Designing a Minibinder Against the CS1 Type Fimbrial Major Subunit

The target is the CS1 type fimbrial major subunit from Pseudomonas, and the sequence shown may be only one domain of it.

Target sequence: MKLKFLALPLALLAAGQVMAADNVISKQIQVTAYIPTSEFSIIDEGGWMNQTQPMGILNGNLQKVSNRVIAKSTTGAISARLENAAVLTSRNNSIPLTITANGVDLTTSTQEIVPAGDAASPYYMNMDIAAATGPYQPGDYMGFVDVTFETALAP

Starting minibinder sequence: SLHFSLFILASLGESDFDPDDPADQKRAVEMVRGLAMAGNVQPKYAREYRRLLREYAATTDPAEKRRIAEQMKEAIRAQRRDAQ

Structure prediction before any mutation:
């Protein structure tokens, strides 16, 4: 399924936005592709953010998943937020998740994760998915974690 | 802005899946939808997931819904085994 976003051969991809002005643009007003630019990018090495993340268990606790991200912005600091609370659920049971980006625990409020000075060059950081400690009720648990990264727009 | 959606799974202990329970059937459908939308799913599993979603949506027969939900859970387990 494609999200509504801007498309040309230079189409933006992944998830999720508009316009150059000519006759082609008027017939493509709802072009929906979202591609990182040289001015703002988040690159997940190996594409792991678009993959299913199974969490294993060791000594009764779900194991943290940690993966590398390369972040860059030439227009300011990089911030992140969760779009919703991070939780795994099975029936009426839930396990809270903590999502950490560059050592910053994310919430539904936007938080700076990379200062502007550091963000101006490719900045290597980890993103971690951790679960509350056990014990857990048995079951098959699932959850979506939706993360949005932002930076200042160029004037 | 850049948006990423991660789908996370954990299987803890013996499954309490009851194929006659509509809530468990719904959970199986939601898991399969999430997996079908993931960008890294091998084509054979993505095709299977889309087929199961279509079959589940097309029936009102409780026995067929039960059978399809069991197939969904098995497909998820099979994908996990291959991914490891």
């Amino acid at each position: 399924m494609k999200l509504k976003f801007l498309a040309l051969p230079l189409a933006l991809l992944a998830a999720g936005q508009v316009m150059a002005a000519d006759n082609v643009i008027s017939k493509q007003i709802q072009v929906t592709a979202y591609i990182p630019t040289s001015e703002f990018s988040i690159i997940d090495e190996g594409g792991w953010m678009n993959q299913t993340q199974p969490m294993g268990i060791l000594n009764g606790n779900l194991q943290k998943v940690s993966n590398r991200v390369i972040a860059k912005s030439t227009t300011g600091a990089i911030s992140a937020r969760l779009e919703n609370a991070a939780v795994l659920t099975s029936r009426n049971n839930s396990i809270p998740l903590t999502i950490t980006a560059n050592g910053v625990d994310l919430t539904t409020s936007t938080q700076e994760i990379v200062p502007a000075g550091d963000a101006a060059s490719p900045y290597y950081m980890n993103m971690d998915i951790a679960a509350a400690t056990g014990p857990y009720q048995p079951g098959d648990y699932m959850g979506f974690v939706d993360v949005t990264f932002e930076t200042a727009l160029a004037p | 802005s850049l948006h990423f959606s991660l789908f996370i799974l954990a299987s803890l202990g013996e499954s309490d899946f009851d194929p006659d329970d509509p809530a468990d059937q719904k959970r199986a459908v939601e898991m399969v939808r999430g997996l079908a939308m993931a960008g890294n799913v091998q084509p054979k599993y993505a095709r299977e997931y889309r087929r199961l979603l279509r079959e589940y949506a097309a029936t009102t027969d409780p026995a067929e819904k039960r059978r399809i939900a069991e197939q969904m859970k098995e497909a998820i387990r099979a994908q996990r085994r291959d991914a490891q």

Every structure here is a computed model, and every verdict on binding is a prediction drawn from such models, not a laboratory measurement.

1. The first variant carries two edits, Asp24Gln in helix 1 and Gly39Ile in a loop, and is predicted to be deleterious. In the starting design, Asp24 forms a salt bridge with the target's Arg91, while the backbone of Gly39 hydrogen-bonds with the backbone of the target's Asn50. The variant's model is too uncertain for its new contacts to be read. Glutamine has no charge with which to keep the salt bridge, which may be part of the loss, but the edits are not separated. The starting design remains the reference.

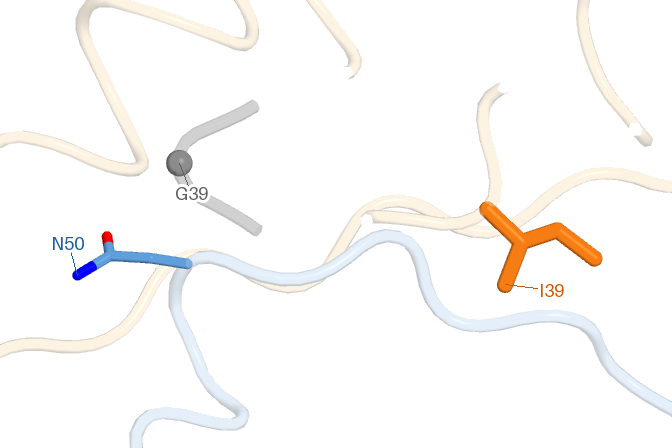
Gly39Ile, with the variant laid onto the earlier design's pose: the old residue is gray, the new one orange and the target's Asn50 blue. Each close-up shows one of several predicted models, with close polar atoms joined by dashes; the text follows the consensus of the predictions, so the two can differ.

2. Leu35Ile in helix 1 and Lys73Leu in helix 3 are made together, and the pair is predicted to be neutral. Residue 35 sits at the edge of the interface, only just reaching the target's Thr52 before and after. Residue 73 has no lasting contact with the target in either form. Edits where little is touched can be expected to change little. Neither is carried forward.

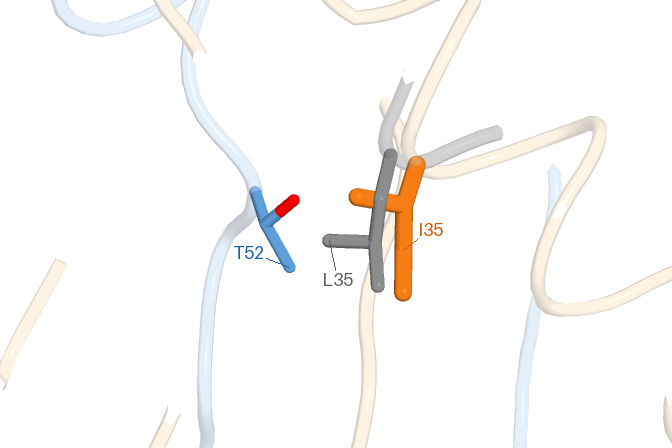
Leu35Ile beside the target's Thr52.

3. Leu9Val, a single edit in strand 1, gives a far better predicted binder. Leu9 lies against the target's Thr52 and Met142; Val9 keeps Thr52 but exchanges Met142 for Pro54. The backbone hydrogen bonds with the target's Gln53 and Met55 survive. Around it the interface resettles: binder Met31 now meets the target's Tyr141, and the backbones of Gly34 and Met37 hydrogen-bond to Thr52. A likely reason is size, with the smaller nonpolar side chain fitting this spot more easily. Val9 is carried forward.

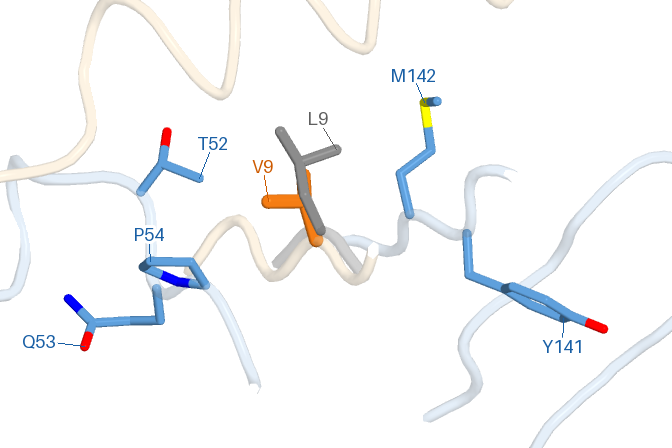
Leu9Val, with the target's Thr52, Gln53, Pro54, Tyr141 and Met142.

4. Leu12Asp, also in strand 1, is predicted to be strongly deleterious. Leu12 nestles among the target's Ile57, Leu62, Tyr136 and Tyr141, and its backbone hydrogen-bonds with that of Gly139. Asp12 holds on to Ile57 alone, and the backbone bond disappears. Binder Asp16 gains a salt bridge with the target's Arg91, but this does not rescue the variant. The probable cause is a charged group placed where the target offers mostly nonpolar and aromatic surface. Leu12 stays.

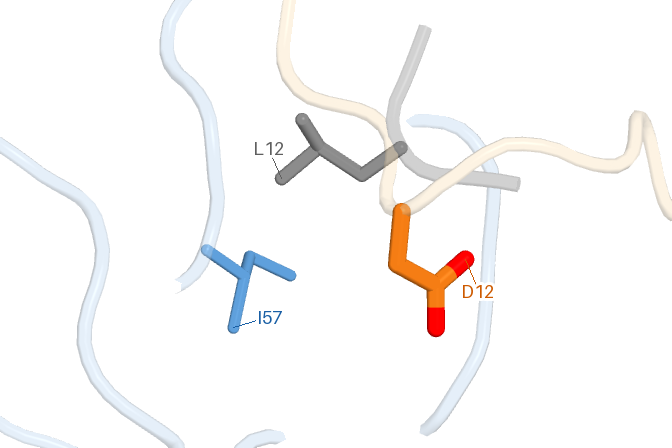
Leu12Asp beside the target's Ile57, with the old binder laid onto the new pose.

5. Phe4Ile and Val9Leu, both in strand 1, together make a poorer predicted binder than the best design so far. Phe4 rests on the target's Ile42, Met49 and Phe149. Ile4 gives up Ile42 and touches Met127 and Val147 instead, with its backbone hydrogen bond to Val147 intact. Leu9 regains Met142 and loses Pro54, undoing the edit that was favored earlier. That reversal probably contributes, though the share due to Ile4 cannot be told. Phe4 and Val9 are kept.

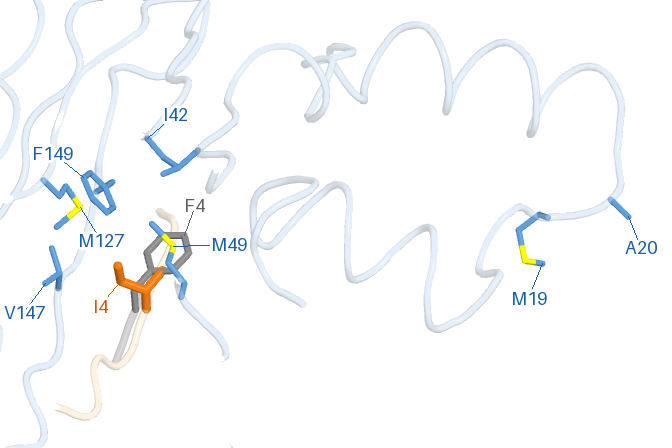
Phe4Ile, with target residues including Ile42, Met49, Met127, Val147 and Phe149.

6. Phe7Val in strand 1 and Ile76Val in helix 3 are predicted to be beneficial as a pair. Val7 still meets the target's Thr52, Met142 and Phe144, giving up only Gly143, and its backbone hydrogen bond with Gln53 holds. Residue 76 is at most a marginal neighbor of the target's Asp140 in both forms. Nearby, binder Arg27 moves away from the like-charged Arg91 of the target and toward Asp140. A smaller side chain at position 7 may allow this resettling, but the edits were not tried apart. Both are carried forward.

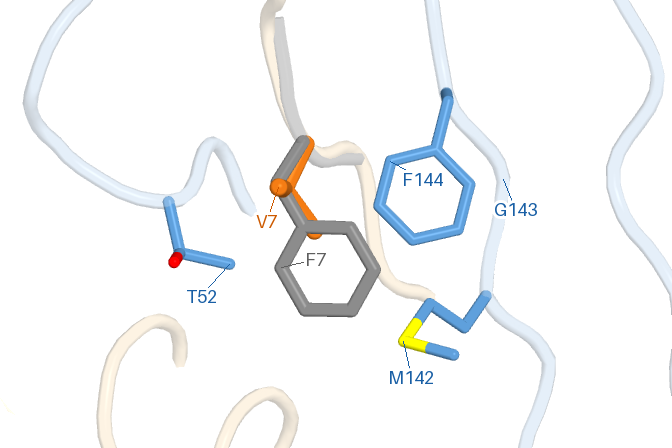
Phe7Val, with the target's Thr52, Met142, Gly143 and Phe144.

7. With Leu6Ile in strand 1 and Arg27Val in helix 1, the variant is again a better predicted binder. Ile6 keeps the target's Trp48 and Met49 and adds side-chain contact with Val145, whose backbone it already pairs with. Val27 retains contact with Asp140 and Met142 but drops the hydrogen bond that Arg27 made to the backbone of Asp140. The extra nonpolar contact at position 6 may outweigh that loss, although nothing here isolates either edit. Both join the best design so far.

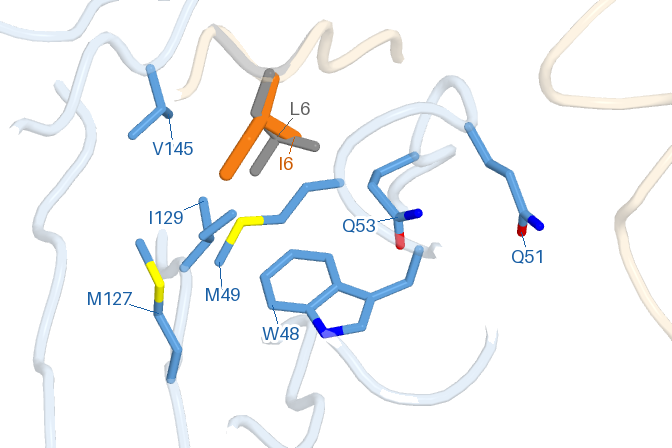
Leu6Ile, with target residues including Trp48, Met49 and Val145.

8. Asp16Gln, a single edit in a loop, is predicted to be severely harmful. The backbone of Asp16 hydrogen-bonds to the target's Arg91, whereas Gln16 scarcely reaches that residue. Contacts from binder Val7 and Lys26 to the target's Met142 are lost as well, as is that of Val27 with Asp140. New contacts with Thr52 from Gly34, Met37 and Ala38 do not make up for this. Removing a negative charge next to a positive arginine is a plausible cause. Asp16 stays.

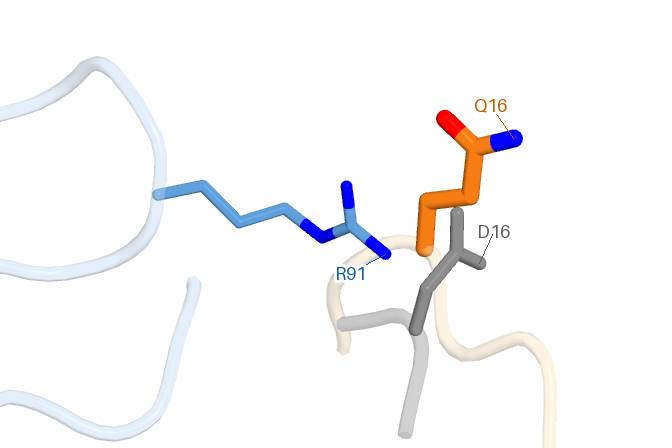
Asp16Gln beside the target's Arg91.

9. Val9Glu returns to strand 1 and yields a much poorer predicted binder. Glu9 keeps both backbone partners, Gln53 and Met55, stays against the target's Pro54 and Met142, and even gains a hydrogen bond to Thr52. Helix 1 fares less well: binder Lys26 and Val27 both lose Met142. The lesson is that a new hydrogen bond need not pay for itself. Here the likely cost is a charge set beside nonpolar Pro54 and Met142. Val9 remains.

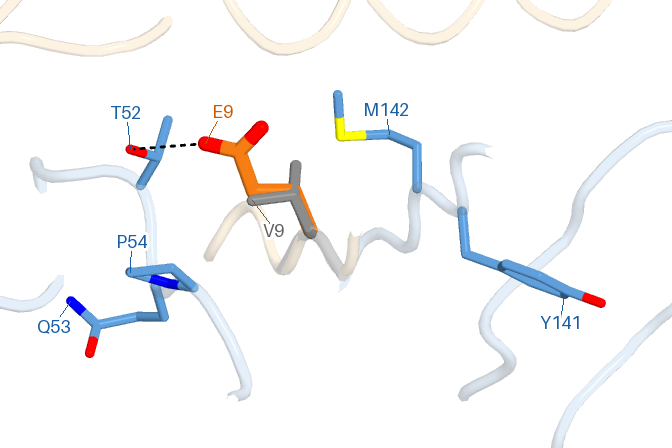
Val9Glu, with the target's Thr52, Gln53, Pro54, Tyr141 and Met142.

10. Ile6Leu and Val7Gln, neighbors in strand 1, are together predicted to be highly deleterious. Leu6 keeps the target's Trp48 and Met49 but exchanges Val145 for Gln53. Gln7 gains a hydrogen bond to Thr52 and loses Met142. Binder Glu30 also loses its own hydrogen bond to Thr52. Swapping nonpolar contact for polar contact at position 7 may well hurt, but Leu6 could share the blame. Neither edit is kept.

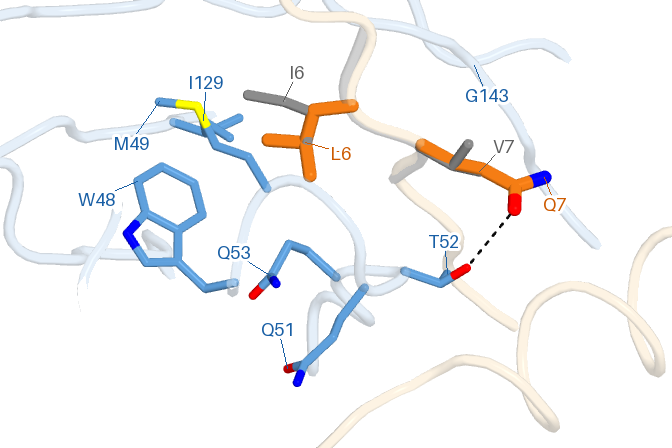
Ile6Leu and Val7Gln, with target residues including Trp48, Met49, Thr52 and Gln53.

11. Arg33Leu in helix 1 and Lys73Ala in helix 3 make a far worse predicted binder. Arg33 hydrogen-bonds to the target's Thr52, and Leu33 hardly meets it. Lys73, which now forms a salt bridge with the target's Asp140, is replaced by an alanine that makes no stable contact. Both new side chains lack the polar or charged group that made the old interaction, a reasonable explanation for the drop. Replacing Lys73 seemed harmless earlier, but in that model it had no partner to lose. Arg33 and Lys73 stay.

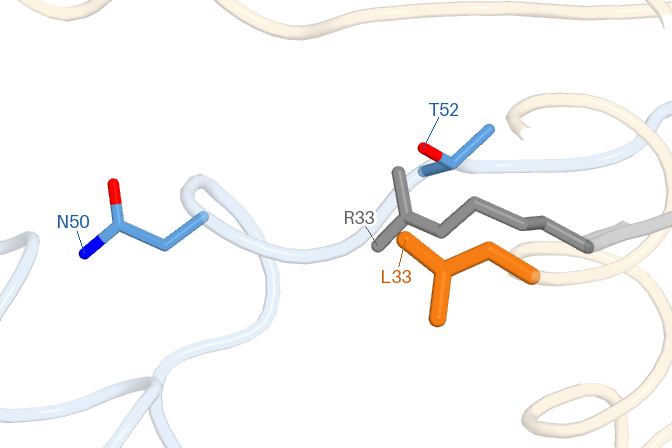
Arg33Leu, with the target's Asn50 and Thr52.

12. Ser5Phe in strand 1 and Val27Arg in helix 1 form a variant predicted to be strongly harmful. Ser5 hydrogen-bonds to the target's Asp146; Phe5 leans on Asp146 and Phe144 without that bond. Arg27 recovers the hydrogen bond to the backbone of Asp140 and keeps Met142, but sits close to the target's Arg91. Two positive charges so near each other should repel, which may explain part of the result. How much belongs to Phe5 is unknown. The best design so far is unchanged.

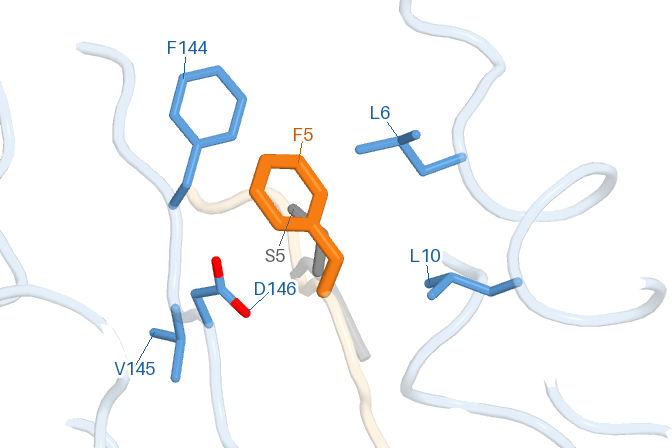
Ser5Phe, with target residues including Phe144, Val145 and Asp146.

13. Val7Ala and Ser11Met, both in strand 1, are predicted to be very damaging together. Ala7 keeps the target's Thr52 and Phe144 and its backbone bond with Gln53, but no longer reaches Met142. Met11 loses the hydrogen bond that Ser11 makes to Asp140 and merely skirts that residue and Gly139. Binder Ile6 also loses Val145. Alanine is probably too small to fill the space at position 7, though the lost polar contact at 11 may matter as much. Val7 and Ser11 stay.

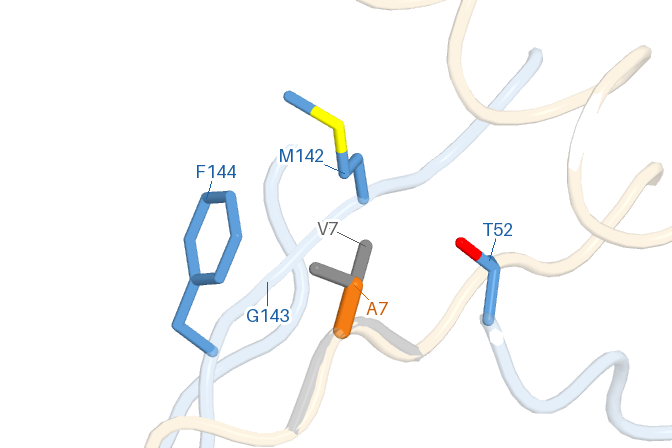
Val7Ala, with the target's Thr52, Met142, Gly143 and Phe144.

14. Glu30Arg, alone in helix 1, gives a far poorer predicted binder. Glu30 hydrogen-bonds to the target's Thr52 and lies against Met142; Arg30 keeps only Met142. Binder Lys26 and Val27 lose that same methionine. Gly34, Met37 and Ala38 pick up contacts with Thr52, as they did with Asp16Gln, again without rescuing the design. The lost hydrogen bond and the reversed charge are the likeliest culprits. Glu30 is retained.

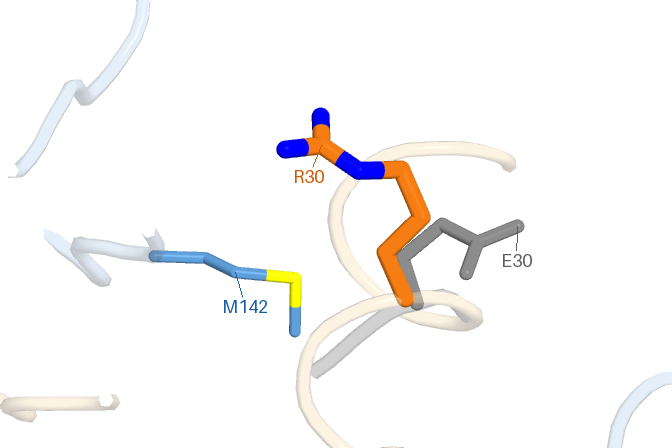
Glu30Arg beside the target's Met142, with the old binder laid onto the new pose.

15. His3Leu and Val7Thr, both in strand 1, are predicted to be neutral as a pair. Leu3 keeps contact with the target's Asp146 but loses two hydrogen bonds made by His3, one to Thr148 and one to the backbone of Val147. Thr7 reproduces every contact of Val7, as its similar size would suggest. The pair may be harmless edit by edit, or a small gain may hide a small loss. Neither is carried forward.

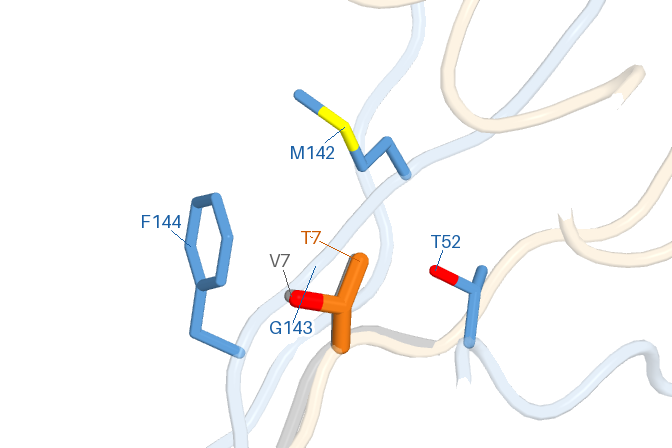
Val7Thr, with the target's Thr52, Met142, Gly143 and Phe144.

16. Ile6Ala and Val7Arg, again side by side in strand 1, are predicted to be severely deleterious. Ala6 loses the side-chain contacts with the target's Trp48, Met49 and Val145, and its backbone pairs with Val147 rather than Val145. Arg7 wins a salt bridge with Asp146 but loses Thr52, Met142 and the backbone bond with Gln53. The whole binder shifts. The lost nonpolar contact probably outweighs the new salt bridge, with the two edits' shares unresolved. Ile6 and Val7 stay.

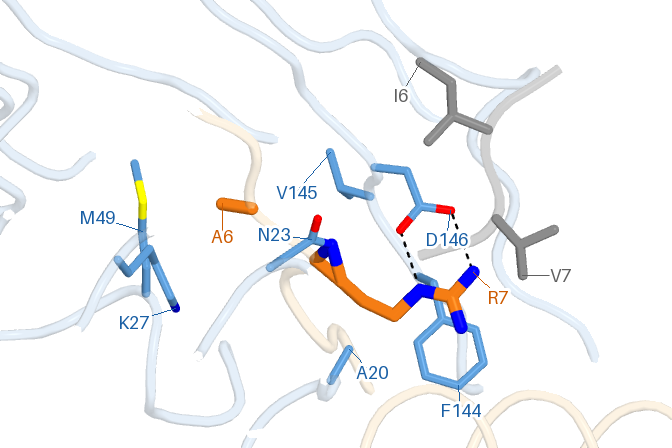
Val7Arg and Ile6Ala, with target residues including Met49, Phe144, Val145 and Asp146, and the old binder laid onto the new pose.

17. Asp24Tyr and Arg33Tyr, both in helix 1, produce a much worse predicted binder. The salt bridge from Asp24 to the target's Arg91 goes, as does the hydrogen bond from Arg33 to Thr52, and neither tyrosine finds a stable partner. The pose moves, leaving binder Asp16 near the like-charged Asp140 of the target. Losing two polar anchors at once is a likely cause, but their separate weights are unknown. Asp24 and Arg33 are kept.

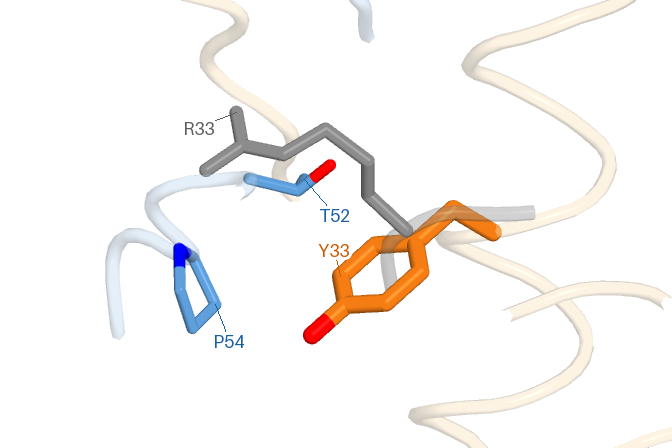
Arg33Tyr, with the target's Thr52 and Pro54 and the old binder laid onto the new pose.

18. Ala10Lys in strand 1 and Val27Ser in helix 1 are together predicted to be highly detrimental. Lys10 keeps the backbone bond with the target's Tyr141, touches Leu62 and hydrogen-bonds to the backbone of Met55. Ser27 only grazes Asp140 and loses Met142. Elsewhere in strand 1, Ile6 and Ile8 lose Val145, and the backbone of Val9 no longer pairs with Gln53. The larger, charged lysine may disturb the strand, while serine offers less nonpolar contact. Neither edit is kept.

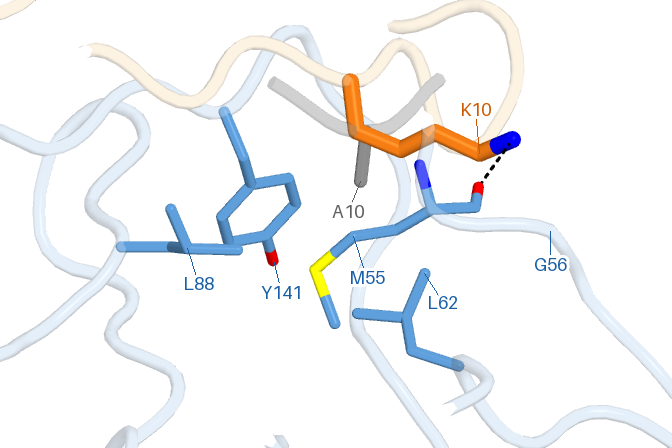
Ala10Lys, with target residues including Met55, Leu62 and Tyr141.

The overall best is therefore the variant from paragraph 7, which combines Leu6Ile, Phe7Val, Leu9Val, Arg27Val and Ile76Val. It is predicted to bind far better than the starting design.

Final minibinder sequence: SLHFSIVIVASLGESDFDPDDPADQKVAVEMVRGLAMAGNVQPKYAREYRRLLREYAATTDPAEKRRIAEQMKEAVRAQRRDAQ

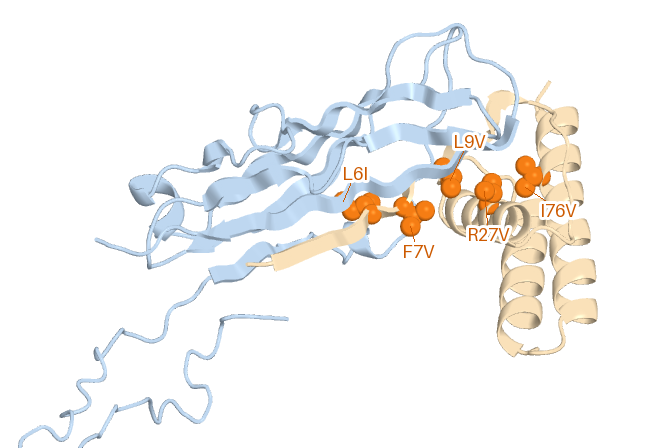
The whole final complex, with the target in pale blue, the binder in pale orange and the side chains that differ from the start as orange spheres.

What this target wants from a binder, as far as the predictions show, is a mostly nonpolar strand flanked by well-placed charges. Strand 1 carries the interface, its backbone pairing with the target from Phe149 to Gly139 and with Gln53 and Met55. The clearest evidence comes from single edits: position 9 favors valine over leucine or glutamate, and position 12 favors leucine over aspartate. Position 6 appears to favor isoleucine. Position 7 seems to suit a mid-sized side chain such as valine, with threonine apparently tolerated and alanine, glutamine and arginine disfavored, though all of these were tested in pairs.

Around the strand, the predictions favor a negative residue at 16, near the target's Arg91, and glutamate at 30, facing Thr52 and Met142. Aspartate at 24 and arginine at 33 look valuable, and valine seems preferable to arginine or serine at 27, but only paired edits support these points. The same doubt covers keeping serine at 5 and 11, alanine at 10 and lysine at 73.

What the predictions advise against is placing charge in the nonpolar stretch of the strand, adding positive charge near Arg91, or trading nonpolar contact for a single new polar bond.